Engineer: A binder at this site has to cover exposed aromatic and aliphatic side chains while accommodating the charges and polar loops between them. The target is a polymerase nucleotidyl transferase domain-containing protein from Bacillota, and the design is a helical minibinder of 64 residues.

Target sequence: MKREKDLVEFYAQKYPFTFVDSDGINHEGLLRRRERAWKLAKEAALLLKKRYGAKKVVVFGSLVHNLWFTMSSDVDLAAWGIPDDCFYAAAGEITEMNEEFNVDLVDGEKCPPFLRKAIKEGIEA

Starting binder: SEDEEDKAFLRFLVRELFGAPLFERAAGEISEYELFKALNAPPEEREVIIRRLLAVYREVAAQQ

Computed backbone of the complex, before any changes:
């Protein structure tokens, strides 16, 4: 308790409150990157549905939690209904759709429990 | 090391904001998944997240 309050004060002095953008870039640049990420996510979701049989695709992670979105954020997708024997090919193809973002594809039916809350908080695409 | 101290502080901030009833309003913006990603991010990206979470922590605490 006492030690934790001392740590907060220590870090407040280490990182003084300032009015500059928190991630060191202009606000517009971050907003535009987020827009490009959403466009890619929607295109990938369409491809997964049309080519790989996905019945449902959810965007999750920092794209839906603005506090966490940075200039290095990934595009995270969960998908249901992709046959097991083509899931790897689907993941490879959506990764190759662009060079700007890392795209992670998770099987929504078999996801680790630790991801279930993040996916539940996601936005269906 | 300084990086390990920053990781420990990041965990502290998430614990205070995510799991505590007093900070329930902020909990919807914080998840174990995002913490995992931040702990594995480059140090400069982790500093950005720390600054944001510290600002939220202090703002919520001031409303006590």

Analyst: All structures and binding effects here come from computation, and none from measurement. Each variant makes one substitution in the template, meaning the best binder so far, and is compared with it.

Engineer: Is it correct to say that the L53Y variant outperforms the template?

Analyst: No, it is predicted to underperform. The binder's Leu53, in helix 4, rests against the target's Leu67 and Trp68. With tyrosine, the binder cannot be placed reliably, so crowding by the larger, more polar ring is only a plausible explanation. Leucine stays.

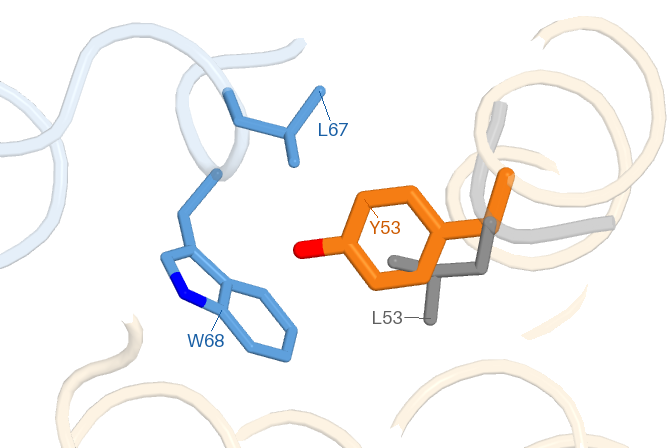
L53Y beside target Leu67 and Trp68, with the old side chain gray, the new one orange and target residues blue. Each close-up shows one of several predicted models, with close polar atoms joined by dashes; the text follows the consensus of the predictions, so the two can differ.

Engineer: Does E45D sacrifice binding strength?

Analyst: No, predicted strength improves greatly. Glu45, in the binder's helix 4, simply lies against target Ser72. Asp45 hydrogen-bonds to target Thr70 and Ser72, including the Ser72 backbone. The charge is unchanged, so the shorter side chain probably puts the carboxylate where this loop's donors can reach it. Elsewhere, binder Glu29 gains a salt bridge to target Lys117, while binder Phe36 loses contact with target Phe114. This variant becomes the template.

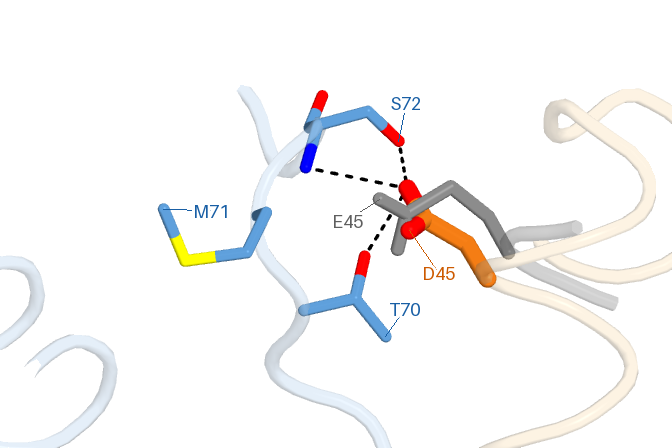
E45D with target Thr70, Met71 and Ser72.

Engineer: Should V48N be avoided?

Analyst: Yes, modelled binding drops. The binder's Val48, in helix 4, only grazes target Asp23, and asparagine finds no lasting partner. The contacts hardly explain the loss, though asparagine's poor fit to helices may contribute. Valine stays.

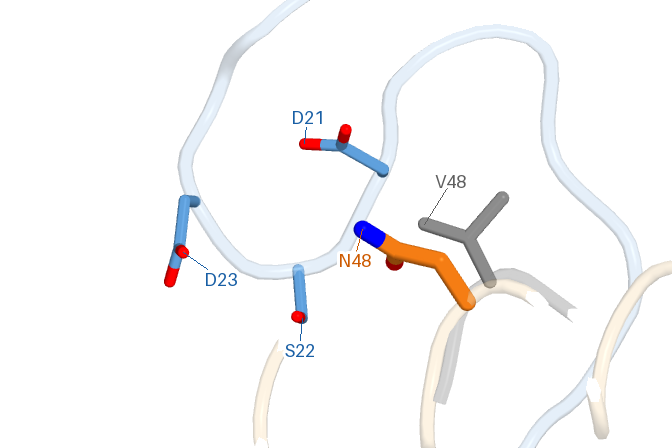
V48N with target Asp21, Ser22 and Asp23.

Engineer: Is D45L tolerated without loss of affinity?

Analyst: No, predicted affinity falls sharply. Leucine only brushes target Ser72, and the aspartate's hydrogen bonds to that residue and Thr70 disappear. Binder Lys37 also loses its salt bridge to target Asp74, and new packing of binder Phe18 against target Leu67 and Trp68 does not compensate. Together with the glutamate result, this suggests that the loop favors a short hydrogen-bond acceptor. Asp45 remains in the template.

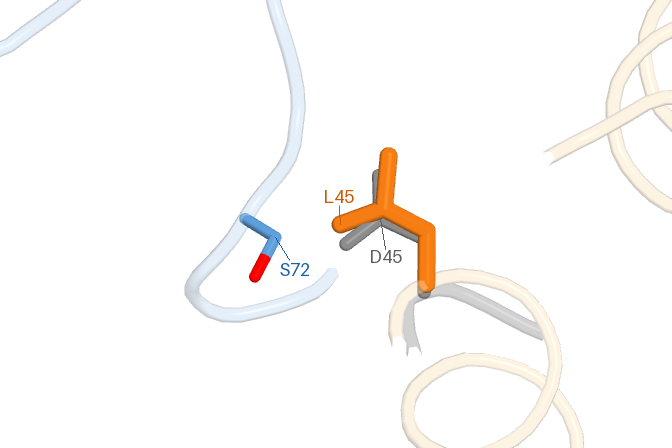
D45L near target Ser72, with the old binder laid onto the new pose.

Engineer: Relative to the template, is the E5D variant a tighter or a looser binder?

Analyst: Neither; computed affinity is about the same. Either residue at this position in binder helix 1 hydrogen-bonds to target Tyr11 through its backbone, which is probably why side-chain length matters little. The template keeps Glu5.

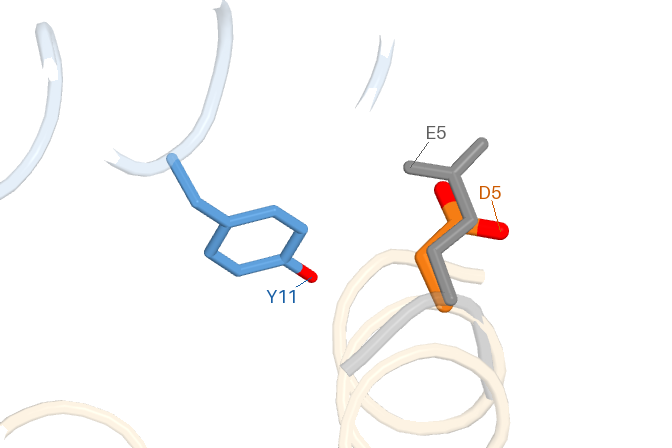
E5D with target Tyr11.

Engineer: Is it fair to say that the I49W variant outperforms the template?

Analyst: No, it is predicted to bind far more weakly. The binder's Ile49, in helix 4, nestles against target Trp68 and Thr70. The tryptophan variant has no dependable bound arrangement, so its contacts are unknown, but the double ring may be too large for the space. It is not carried forward.

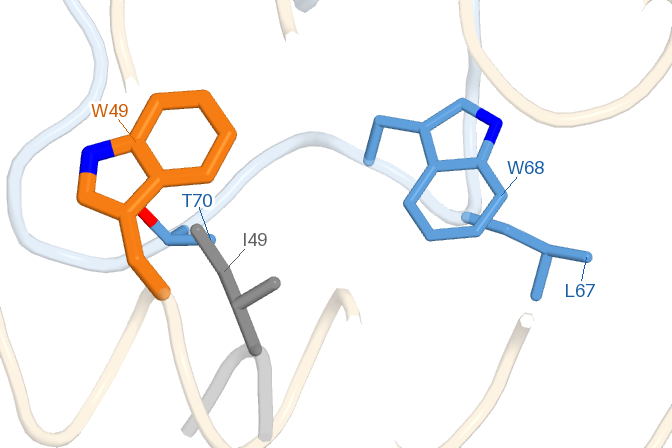
I49W with target Leu67, Trp68 and Thr70.

Engineer: Does I49R sacrifice binding strength?

Analyst: Yes, a great deal of predicted strength is lost. Again the complex is too uncertain to show what replaces isoleucine's packing against target Trp68 and Thr70. Arginine is long and charged, while tryptophan is broad and aromatic. That both do so badly suggests a need for a compact hydrophobic side chain, and the binder keeps Ile49.

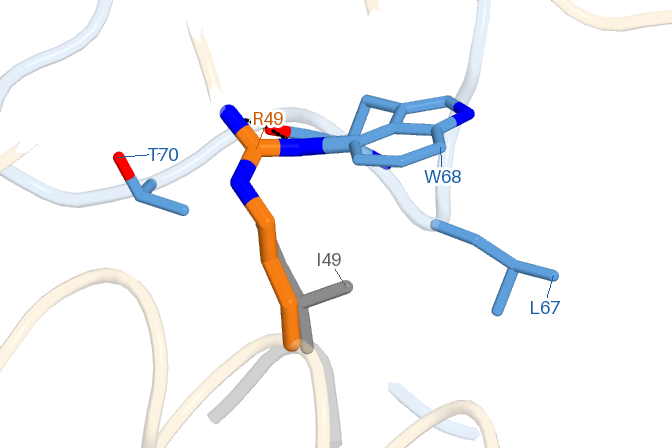
I49R with target Leu67, Trp68 and Thr70.

Engineer: Should E34R be avoided?

Analyst: Yes, binding is expected to drop. Glu34, in binder helix 3, touches target Gly61, His65 and Trp68 and hydrogen-bonds to the Ser62 backbone. Arginine trades that bond for others to the target's His65 and Gly61 backbone, plus a salt bridge to target Glu121. Attractive contacts evidently need not add up to a gain. Perhaps a carboxylate suits this loop better, or ordering a flexible arginine costs too much. Glutamate stays.

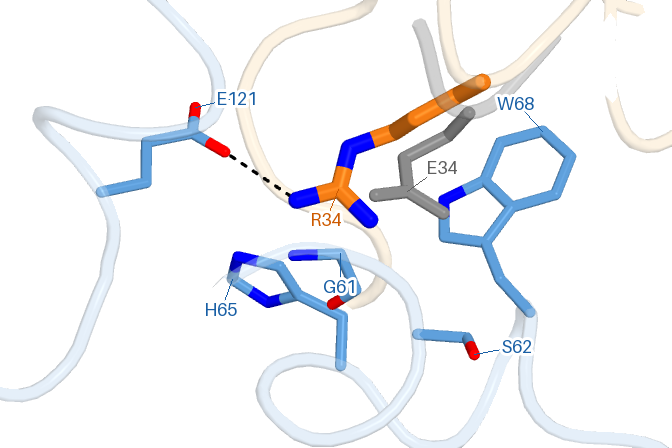
E34R with target Gly61, Ser62, His65, Trp68 and Glu121.

Engineer: Is Y33E tolerated without loss of affinity?

Analyst: Yes, with predicted affinity roughly unchanged. The binder's Tyr33, in helix 3, lies against target Phe60, Gly61, Leu115 and Ala118 and hydrogen-bonds to Asp76. Glutamate contacts only target Phe114, and the salt bridge from binder Lys37 to target Asp74 also goes. The contacts do not explain why so much can be given up at no apparent cost. The template keeps tyrosine.

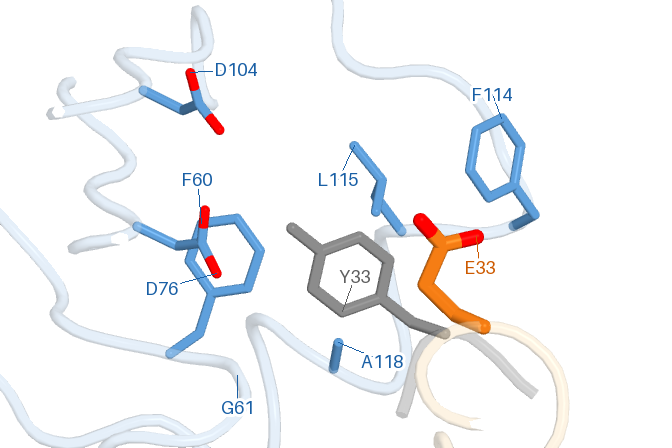
Y33E with target Phe60, Gly61, Asp76, Phe114, Leu115 and Ala118.

Engineer: Is the I30A variant a tighter or a looser binder than the template?

Analyst: Tighter, by prediction. Ile30, in a binder loop, leans on target Trp68. Alanine instead meets target Lys117 and Ala118, and its backbone hydrogen-bonds to target Glu121, although binder Glu29 loses its salt bridge to target Lys117. The smaller side chain may let the loop settle against this target helix. I30A joins E45D in the template.

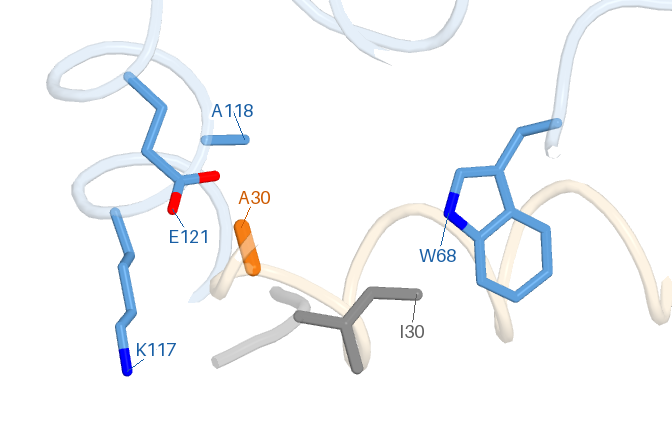
I30A with target Trp68, Lys117, Ala118 and Glu121.

Engineer: Is it correct to say that the V48H variant outperforms this template?

Analyst: No, modelled performance is on par. Binder Val48 now rests on target Asp23, whereas histidine makes no persistent contact. That packing seems dispensable, so the earlier loss with asparagine probably reflects something particular to asparagine. Valine is retained.

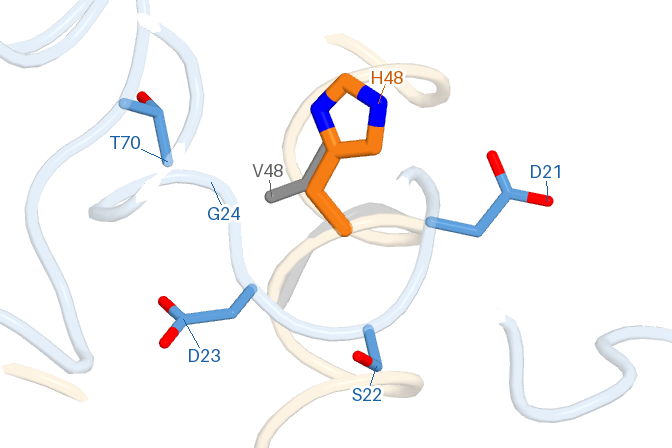
V48H with target Asp21, Ser22, Asp23, Gly24 and Thr70.

Engineer: Does S31P sacrifice binding strength?

Analyst: No, computed strength improves. Ser31, in the binder loop just before helix 3, scarcely reaches target Trp68, while proline packs against it. Proline's nonpolar ring suits an aromatic surface, and its restricted backbone may steady the loop. The gain comes even though binder Ala30 leaves target Ala118 and binder Glu34 loses its hydrogen bond to target Ser62. S31P is carried forward.

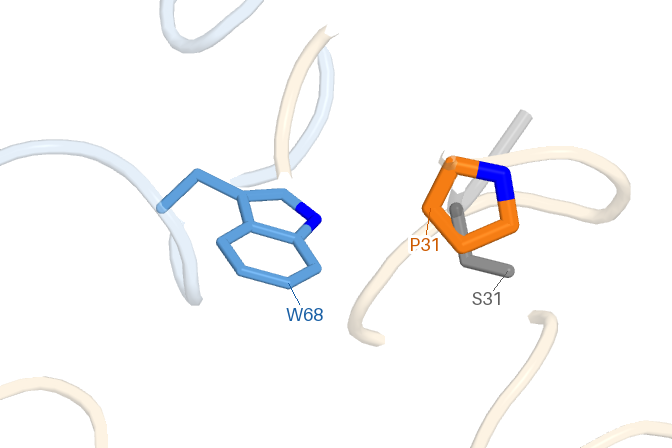
S31P with target Trp68.

Engineer: Should E32Y be avoided?

Analyst: Not necessarily; it is predicted to be neutral. Glu32, in binder helix 3, forms a salt bridge with target Lys117, and tyrosine has no stable partner. Ion pairs open to water often contribute little, which may be the case here. The template keeps glutamate.

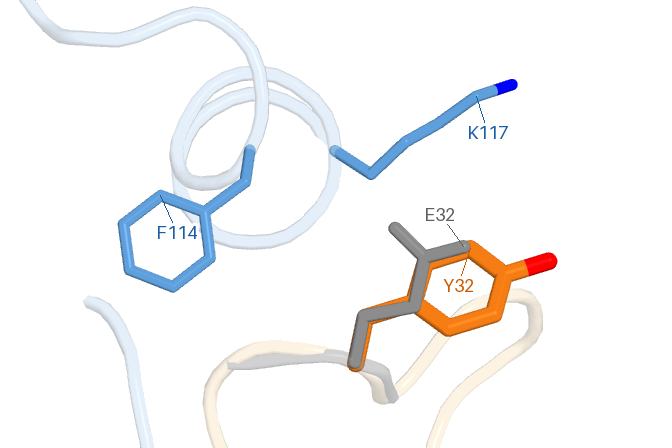
E32Y with target Phe114 and Lys117.

Engineer: Is F12N tolerated without loss of affinity?

Analyst: Yes, expected affinity holds about level. Phe12, in binder helix 1, covers target Glu4 and Val8, while asparagine only skims target Glu4 and Leu7. Binder Arg52 gains contact with target Ile25. That might compensate, or the ring may simply add little. Phenylalanine stays.

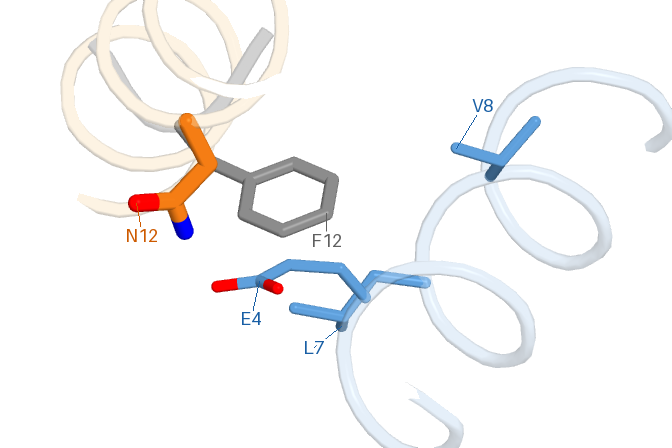
F12N with target Glu4, Leu7 and Val8.

Engineer: Relative to the template, does the A26L variant bind more tightly or more loosely?

Analyst: Neither; predicted affinity roughly matches. Ala26, in binder helix 2, already touches target Leu67, and leucine does the same. The added bulk reaches no new partner, which may be why it brings no benefit. Alanine is kept.

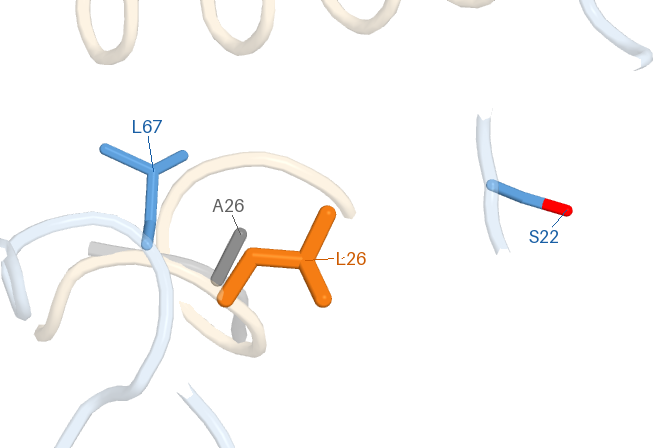
A26L with target Ser22 and Leu67.

Engineer: Is it fair to say that the E47F variant outperforms the template?

Analyst: No, the two are computed to be on par. Glu47, in binder helix 4, lies against target Tyr15, as does phenylalanine. Meanwhile, binder Phe12 trades target Val8 for Leu7. An aromatic ring apparently offers this tyrosine no more than glutamate does, and the template is unchanged.

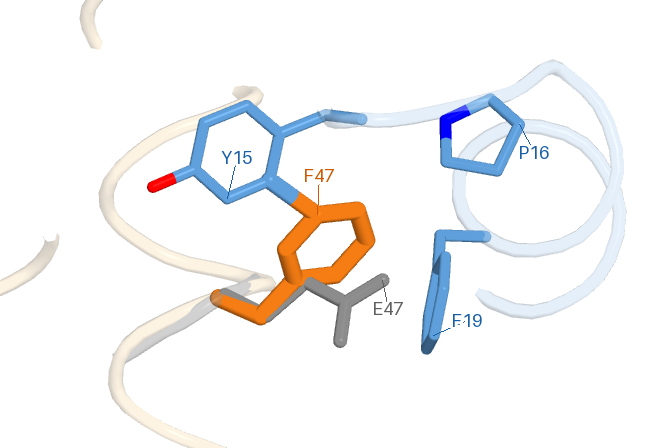
E47F with target Tyr15, Pro16 and Phe19.

Engineer: Which design comes out best overall?

Analyst: The one carrying I30A, S31P and E45D. It is predicted to bind far better than the starting binder, and its interface is modelled with confidence.

Final binder: SEDEEDKAFLRFLVRELFGAPLFERAAGEAPEYELFKALNAPPEDREVIIRRLLAVYREVAAQQ

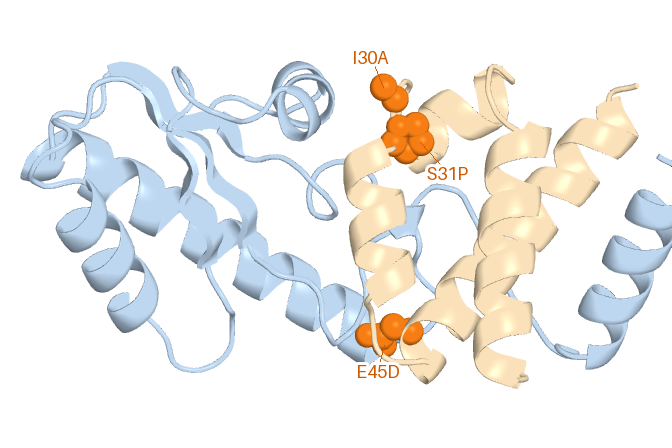
The whole final complex, with the target pale blue, the binder pale orange and the side chains that differ from the start as orange spheres.

Engineer: What does this target want from a binder?

Analyst: The predictions favor a close fit to the target's stretch from Leu67 to Ser72. On the binder, that means a short carboxylate at 45 for hydrogen bonds, with aliphatic Ile49 and Leu53 against the hydrophobic part. In the binder's loop, they favor a small alanine at 30 and a proline at 31 to meet target Trp68.

They disfavor glutamate or leucine at binder position 45, tryptophan or arginine at 49, tyrosine at 53, arginine at 34 and asparagine at 48. Binder positions 5, 12, 26, 32, 33 and 47 each tolerate the one substitution tried, while contacts such as those of binder Asp6, Phe9 and Arg52 remain untested. Overall, the predictions reward compact, well-placed side chains over added bulk.